The starting design was a 63-residue minibinder with three helices, modelled against a YpoC family protein from Evansella (the sequence may cover just one domain).

Target: MDRRIVSVPPDFHLEPFYKAGDTAELKEDLHSIKEIWQNGHFLSDIAFIYNKNGPLFTPWDNSEEVSKLAYGLWREEGRPQLEDLFKVRNKTEARPLIIMYTAIYIQVMHWVNRQPVKSLQGVTETVSAFQYAPLNVSDRLQYIISSPNQFHAFITLNELYIESGKKWAVFLMKNK

Starting binder: MRRRRVNVSPRDRALYEDVFRLFAEEFGLSFDDPEDQRRIVELAIEFFGMEDEILDVAEDFFS

Modelled complex:
Amino acid sequence: MDRRIVSVPPDFHLEPFYKAGDTAELKEDLHSIKEIWQNGHFLSDIAFIYNKNGPLFTPWDNSEEVSKLAYGLWREEGRPQLEDLFKVRNKTEARPLIIMYTAIYIQVMHWVNRQPVKSLQGVTETVSAFQYAPLNVSDRLQYIISSPNQFHAFITLNELYIESGKKWAVFLMKNK
Amino acid sequence: MRRRRVNVSPRDRALYEDVFRLFAEEFGLSFDDPEDQRRIVELAIEFFGMEDEILDVAEDFFS
């Protein structure tokens, strides 16, 4: 089992995802993007920084497939799990799921433009500059990032996935 | 021949309808042209999968 622990680069120091001193575990034996997403935030993008000259998994080169998987994962697993958790007022368990799916959302917004996430500094502005960005995405993401245990953060995130799923579909099908 | 209908939530129905409008706009397709209707539905199924749900919504939307 091949594992590599790296320091999270300063470009990825943005709470709630990472802070200074954090490490990330890069597991070379993961076989799907779903497994990678479940093992940590921005792992494919961080791995790219550490392995630019070696064999790399580059999900941004398969944007149609990974965007379909991200939307499907949200619809079939993330959204129902969070609905159930908020129904019983379980913010504690909701928080890590909202954080994970927000990281996935940020990744896919970049990957649809065929680029990795290079930095989380100013990321809400970067996301708002993409051609397919939903209306007011900078403020909406900033709210989710600042309050990732709130029911309203879940509602906002769901709106972003719905709006962006439609735009990803159009953008990617038009550029096939 | 009759296809089994499926239960599509109001939220998912609204999503598929919006996608039909967006594909029509971006690809210059007409809701009045049966070939364009088929193209819109094919594009939606290609991206989202969910063939039975999308076909059910399309039957109502284009009728």
């Amino acid at each position: 089992m091949d594992r590599r622990i790296v320091s999270v680069p300063p470009d990825f120091h943005l709470e709630p995802f990472y802070k200074a001193g954090d490490t990330a575990e890069l597991k070379e034996d993961l076989h799907s993007i779903k497994e990678i997403w479940q093992n940590g935030h921005f792992l494919s993008d961080i791995a790219f920084i550490y392995n630019k000259n070696g064999p790399l998994f580059t999900p941004w080169d398969n944007s149609e497939e990974v965007s379909k998987l991200a939307y499907g994962l949200w619809r079939e697993e993330g959204r129902p799990q969070l609905e159930d958790l908020f129904k019983v007022r379980n913010k504690t368990e909701a928080r890590p799921l909202i954080i994970m799916y927000t990281a996935i959302y940020i990744q896919v917004m970049h990957w649809v433009n065929r680029q990795p996430v290079k930095s989380l500094q100013g990321v809400t502005e970067t996301v708002s500059a993409f051609q397919y960005a939903p209306l007011n995405v900078s403020d909406r993401l900033q709210y989710i990032i600042s309050s990732p245990n709130q029911f309203h953060a879940f509602i906002t995130l769901n709106e972003l996935y719905i709006e962006s799923g439609k735009k990803w579909a159009v953008f990617l099908m038009k550029n096939k | 021949m009759r296809r089994r209908r499926v239960n599509v939530s109001p939220r998912d129905r609204a999503l598929y309808e919006d996608v039909f409008r967006l594909f029509a706009e971006e690809f210059g397709l007409s809701f009045d042209d049966p070939e364009d209707q088929r193209r819109i539905v094919e594009l939606a199924i290609e991206f989202f999968g969910m063939e039975d749900e999308i076909l059910d919504v399309a039957e109502d939307f284009f009728s």

The binder's first helix supplied most of the interface. Its Leu15, Val19, Leu22, Phe23 and Phe27 lay along a helical target surface that included Ile162, Lys166, Ala169, Val170 and Met173, joined by Leu43, Phe47 and Phe48 from the second helix. Around them, acidic binder residues paired with the target's Arg75, Arg79, Lys166, Lys174 and Lys176.

Every structure here, and every gain, loss or tie, is a computational estimate, not a measurement. Each mutant carried one substitution and was compared with the reference, meaning the best design up to that point.

## Mutant 1: S9P

The binder's Ser9, in the loop before helix 1, had no steady target contact. Following S9P, predicted binding was greatly enhanced, and this mutant became the reference. Pro9 only grazed the target's Arg75, so it may have worked by stiffening the approach to the helix. Elsewhere, binder Arg11 moved away from the like-charged target Arg79 and paired with Glu159, while binder Phe48 reached target Gly165.

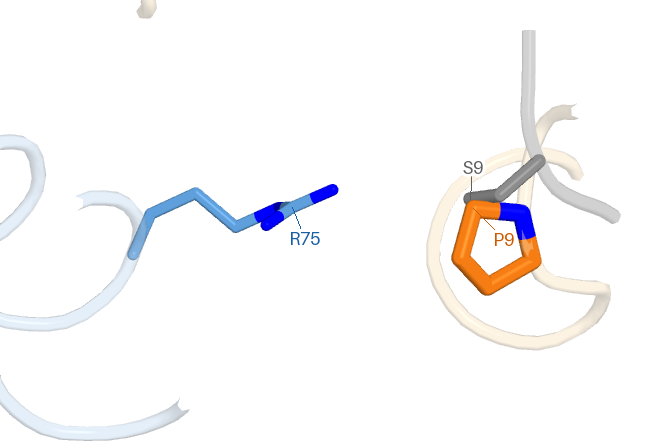
S9P near the target's Arg75, with the old side chain gray, the new one orange and target residues blue. Throughout, dashed lines are the polar contacts of just the one model drawn; the text goes by what most predictions agree on, which may be fewer bonds.

## Mutant 2: F47A

Phe47, on binder helix 2, lay against the target's Ser67, Lys68, Trp168, Ala169 and Met173. The F47A mutant's predicted affinity rose above that of the reference, and Ala47 was carried forward. Alanine touched only Ala169, but the binder's Leu15 and Met50 gained contact with target Tyr71. Removing the ring perhaps let the surrounding surfaces settle together.

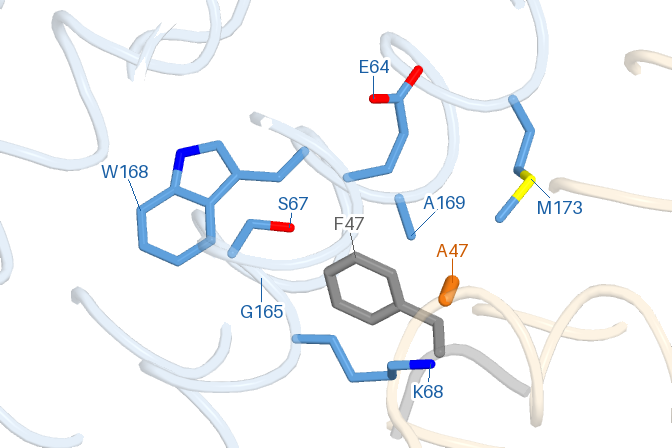
F47A with the target's Ser67, Lys68, Trp168, Ala169 and Met173.

## Mutant 3: R11Q

Early in binder helix 1, Arg11 paired with the target's Glu159 and rested on Ile162. Bottom line on R11Q: predicted binding was essentially unaffected, so arginine stayed. Gln11 leaned on target Arg79 and hydrogen-bonded to Asn158, which may have offset the lost salt bridge.

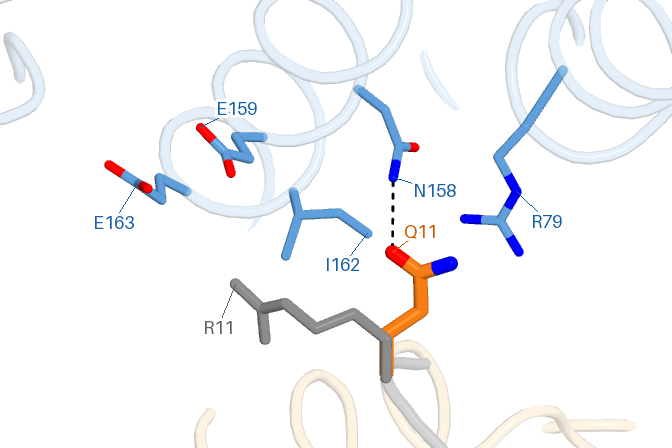
R11Q among the target's Arg79, Asn158, Glu159 and Ile162.

## Mutant 4: A47Q

The binder's Ala47 touched just the target's Ala169. In the A47Q mutant, modelled recognition of the target was far poorer than in the reference. Glutamine also reached Met173, but binder Glu46 lost its contact with that residue. A longer, polar side chain probably fitted badly against this nonpolar patch, where its amide would give up water for little return.

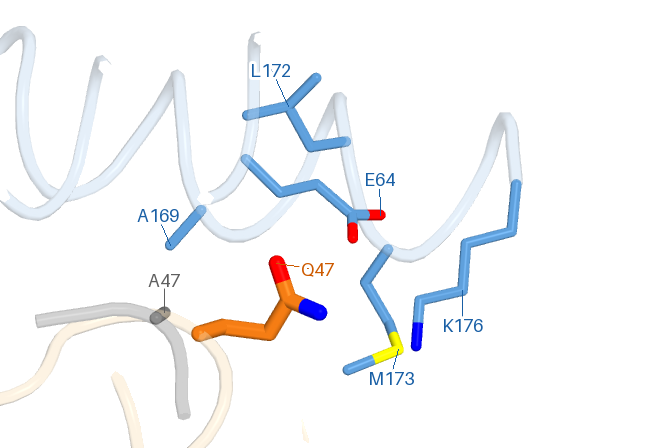
A47Q beside the target's Ala169, Leu172 and Met173.

## Mutant 5: F48W

Phe48, on binder helix 2, covered the target's Tyr71, Gly165 and Ala169. The F48W change was predicted to hurt binding severely. Tryptophan kept those partners and added Lys166, yet binder Phe23 came off Ala169. The larger ring likely crowded a space that phenylalanine already filled.

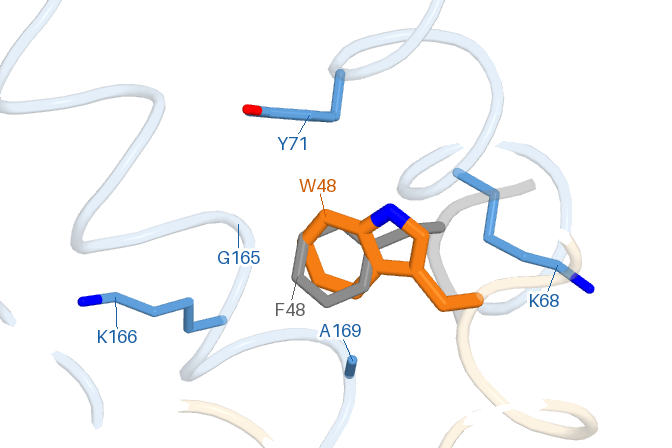
F48W with the target's Tyr71, Gly165, Lys166 and Ala169.

## Mutant 6: D12E

On binder helix 1, Asp12 formed salt bridges with the target's Arg75 and Arg79. When the binder took on D12E, its computed engagement with the target was impaired. Glutamate kept the bridges and added a hydrogen bond to Tyr71, but binder Arg11 lost target Ile162 and binder Leu22 lost Lys166. The extra length may have nudged the helix out of place.

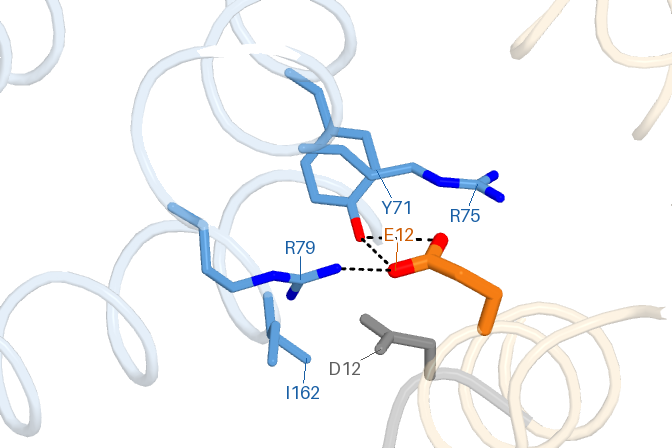
D12E with the target's Tyr71, Arg75 and Arg79.

## Mutant 7: L15F

Leu15, on binder helix 1, nestled among the target's Tyr71, Ile162 and Lys166. Following L15F, predicted binding was enhanced, and this became the reference. Phenylalanine had the same partners, so it presumably filled the space more fully, with an aromatic neighbour in Tyr71. Binder Arg11 also traded target Glu159 for Glu83, though it had done so in weaker mutants too.

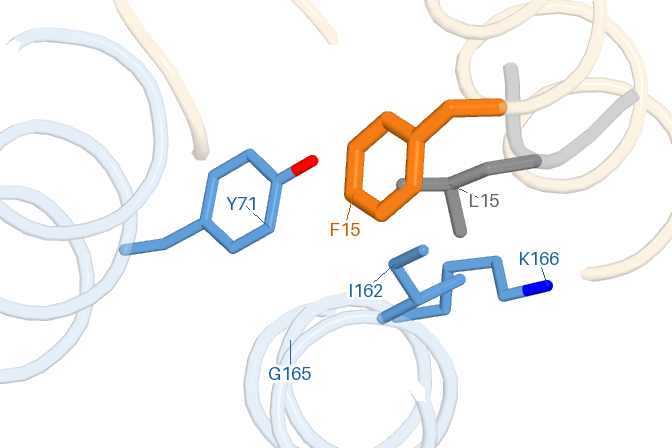
L15F among the target's Tyr71, Ile162, Gly165 and Lys166.

## Mutant 8: A47E

The binder's Ala47 still rested on the target's Ala169. The A47E mutant's predicted affinity sank far below that of the reference. Glutamate pressed against Lys68, Ala169 and Met173 without forming a salt bridge, and binder Glu46 again lost Met173. Partly burying an unpaired charge was a likely cost.

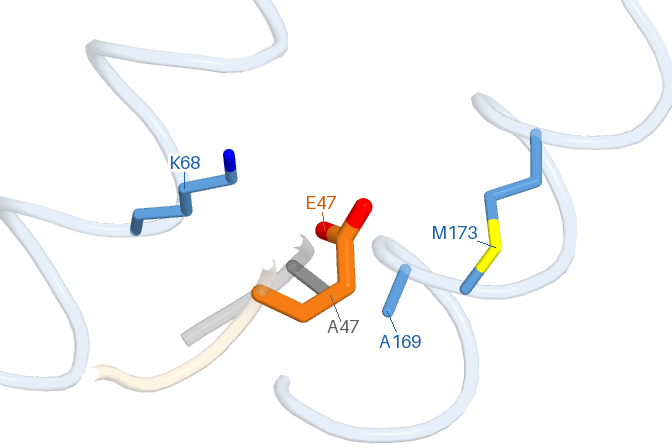
A47E with the target's Lys68, Ala169 and Met173.

## Mutant 9: F15I

The binder's Phe15 contacted the target's Tyr71, Ile162 and Lys166. Bottom line on F15I: much poorer predicted binding. Isoleucine no longer reached Tyr71, and the binder's Asp18 and Leu22 stopped resting on Lys166. Hydrophobicity alone seemed insufficient, as a side chain branched near the backbone covered the site less well than leucine or phenylalanine.

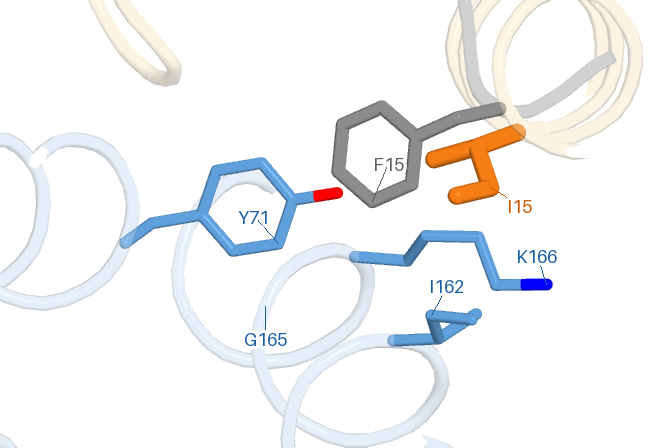
F15I among the target's Tyr71, Ile162 and Lys166.

## Mutant 10: L43D

Leu43, on binder helix 2, leaned on the target's Met173. In the L43D mutant, computed recognition of the target was far poorer than in the reference. Aspartate made no steady contact, and the binder's Glu46 and Ala47 lost hold of Met173 and Ala169, respectively. A charge beside the methionine probably loosened this stretch of helix from the target.

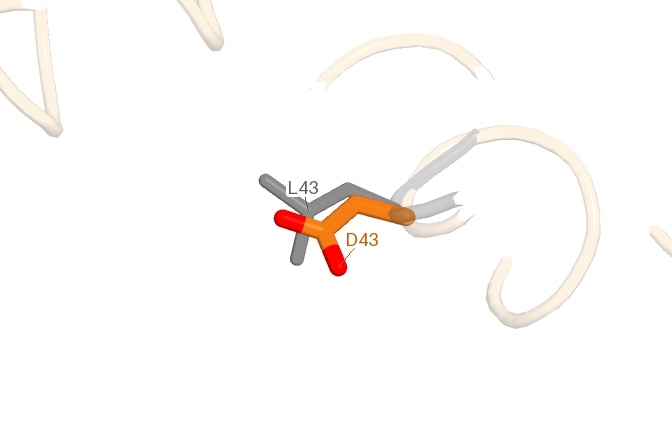
L43D, with the old binder laid onto the new pose and no target residue close enough to draw.

## Mutant 11: D12Y

The binder's Asp12 lay against the target's Arg75 and was salt-bridged to it and to Arg79. The D12Y change hurt predicted binding. Tyrosine still touched Arg75 but could not keep either bridge. Together with D12E, this suggested that both the charge and the short reach of aspartate mattered.

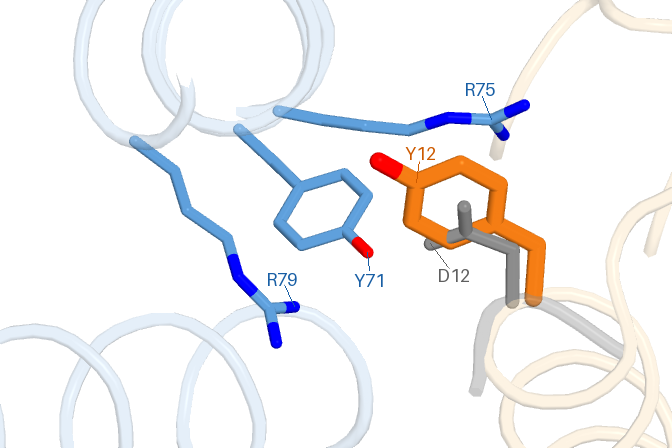
D12Y near the target's Tyr71, Arg75 and Arg79.

## Mutant 12: F15E

The ring of binder Phe15 sat among the target's Tyr71, Ile162 and Lys166. With F15E, the binder's modelled engagement with the target was impaired. Glutamate kept Ile162 and paired with Arg75 and Arg79, giving up Tyr71 and Lys166. The new salt bridges may explain why the drop was milder than with isoleucine, but they apparently could not replace the ring.

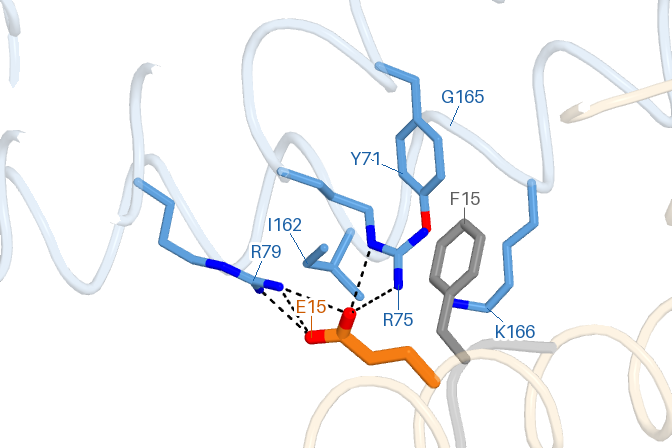
F15E with the target's Tyr71, Arg75, Arg79, Ile162 and Lys166.

## Mutant 13: M50K

Met50, in the loop after binder helix 2, only brushed the target's Arg75 and Glu76. Following M50K, predicted binding was about the same, and the reference stood. Lysine formed a salt bridge with Glu76, but such pairs at the rim of an interface often gain little because water competes for both charges.

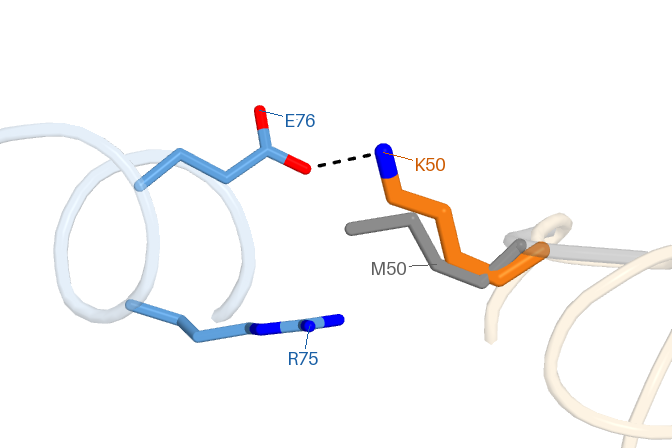
M50K near the target's Arg75 and Glu76.

## Mutant 14: R11E

In this reference, binder Arg11 paired with the target's Glu83 while lying against the like-charged Arg79. The R11E mutant's predicted affinity fell below that of the reference. Glutamate bridged to Arg79, hydrogen-bonded to Asn158 and touched Ile162, so the contacts did not explain the drop. One possibility was that nearby target acids disfavored a negative charge, while tolerating neutral glutamine.

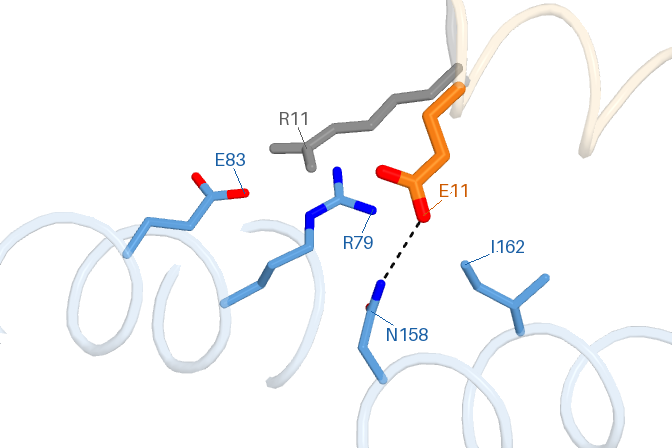
R11E among the target's Arg79, Glu83, Asn158 and Ile162.

## Mutant 15: F23D

Phe23, on binder helix 1, covered the target's Ala169, Val170 and Met173. Bottom line on F23D: far poorer predicted binding. The binder adopted a different pose, in which Asp23 paired with target Arg89. Replacing the ring with a small charged group seemed to remove an anchor of the original arrangement.

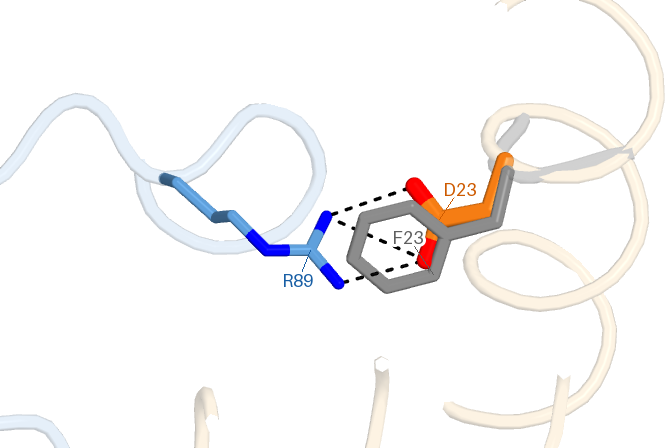
F23D with the target's Arg89, the old binder laid onto the new pose.

## Mutant 16: D18E

Asp18, on binder helix 1, touched the target's Lys166 and formed a salt bridge with it. In the D18E mutant, predicted recognition of the target roughly equalled that of the reference, so aspartate was retained. Glutamate kept the contact without the bridge, suggesting that this ion pair contributed little.

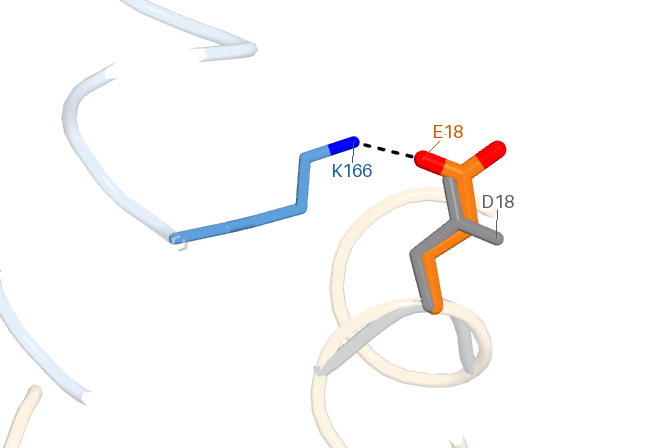
D18E beside the target's Lys166.

## Mutant 17: A47D

The methyl group of binder Ala47 faced the target's Ala169. The A47D change was predicted to hurt binding badly. The complex could not be modelled with confidence, so no new contacts could be assigned. As with glutamine and glutamate, a polar group probably did not suit this close, nonpolar spot.

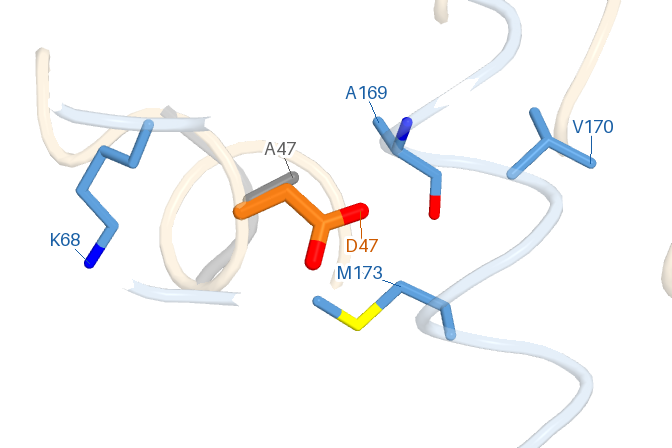
A47D laid onto the earlier design's pose, near the target's Lys68, Ala169, Val170 and Met173.

## Mutant 18: L43N

The binder's Leu43 had the target's Met173 as its partner. When the binder took on L43N, its computed engagement was largely preserved, and leucine stayed. Asparagine maintained the Met173 contact. Since it is nearly the same size as aspartate, the trouble with L43D was probably the charge.

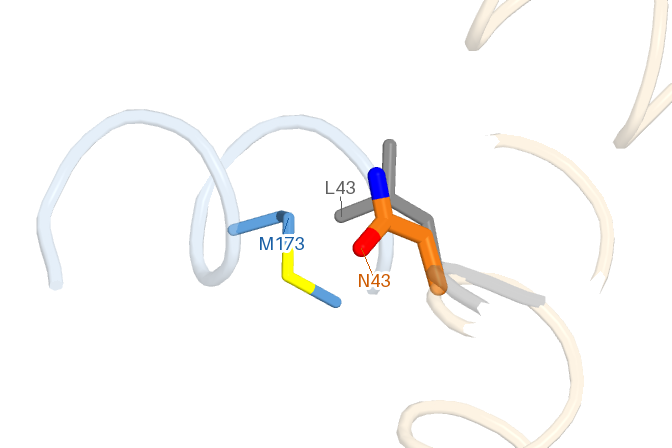
L43N beside the target's Met173.

## Mutant 19: M50I

The binder's Met50 made only glancing contact with the target's Arg75 and Glu76. Following M50I, predicted binding was reduced. Isoleucine just skimmed Arg75, a difference too small to explain the result. Its branching may have suited the loop less well than the flexible chains of methionine or lysine.

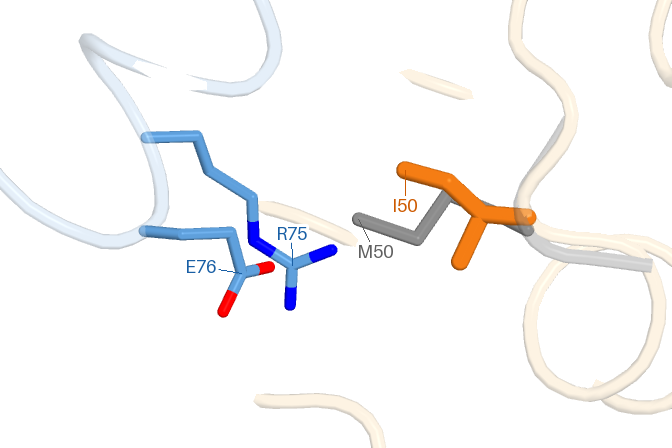
M50I near the target's Arg75 and Glu76.

## The final design and what the target wants

The best design overall was mutant 7, carrying S9P/L15F/F47A. Its predicted binding was far better than that of the starting design, and its interface was modelled with confidence.

Final binder: MRRRRVNVPPRDRAFYEDVFRLFAEEFGLSFDDPEDQRRIVELAIEAFGMEDEILDVAEDFFS

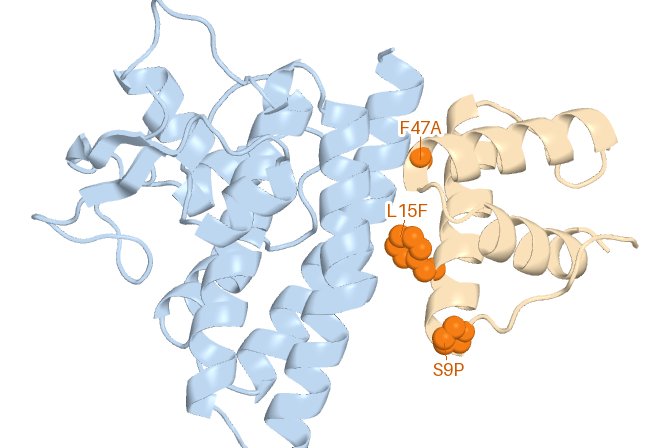
The whole final complex, with the target pale blue, the binder pale orange and side chains that differ from the start as orange spheres.

The predictions favored a closely fitted hydrophobic core with phenylalanine at binder positions 15, 23 and 48. Phe15 sat among the target's Tyr71, Ile162 and Lys166, Phe23 covered Ala169, Val170 and Met173, and Phe48 lay over Tyr71, Gly165 and Ala169. Binder position 47, facing Ala169, did best with a small nonpolar alanine, while position 43 accepted uncharged leucine or asparagine against Met173.

Outside that core, the predictions favored proline at binder position 9 and a short acid at 12, paired with the target's Arg75 and Arg79. There was more freedom at binder positions 11 (arginine or glutamine), 18 (aspartate or glutamate) and 50 (methionine or lysine).

The models argued against acids at binder positions 11, 15, 23 and 43, polar side chains at 47, tryptophan at 48, and isoleucine at 15 or 50. Extra contacts and salt bridges often brought no predicted gain, so a side chain was best judged by its fit and by whether its neighbours kept their hold on the target.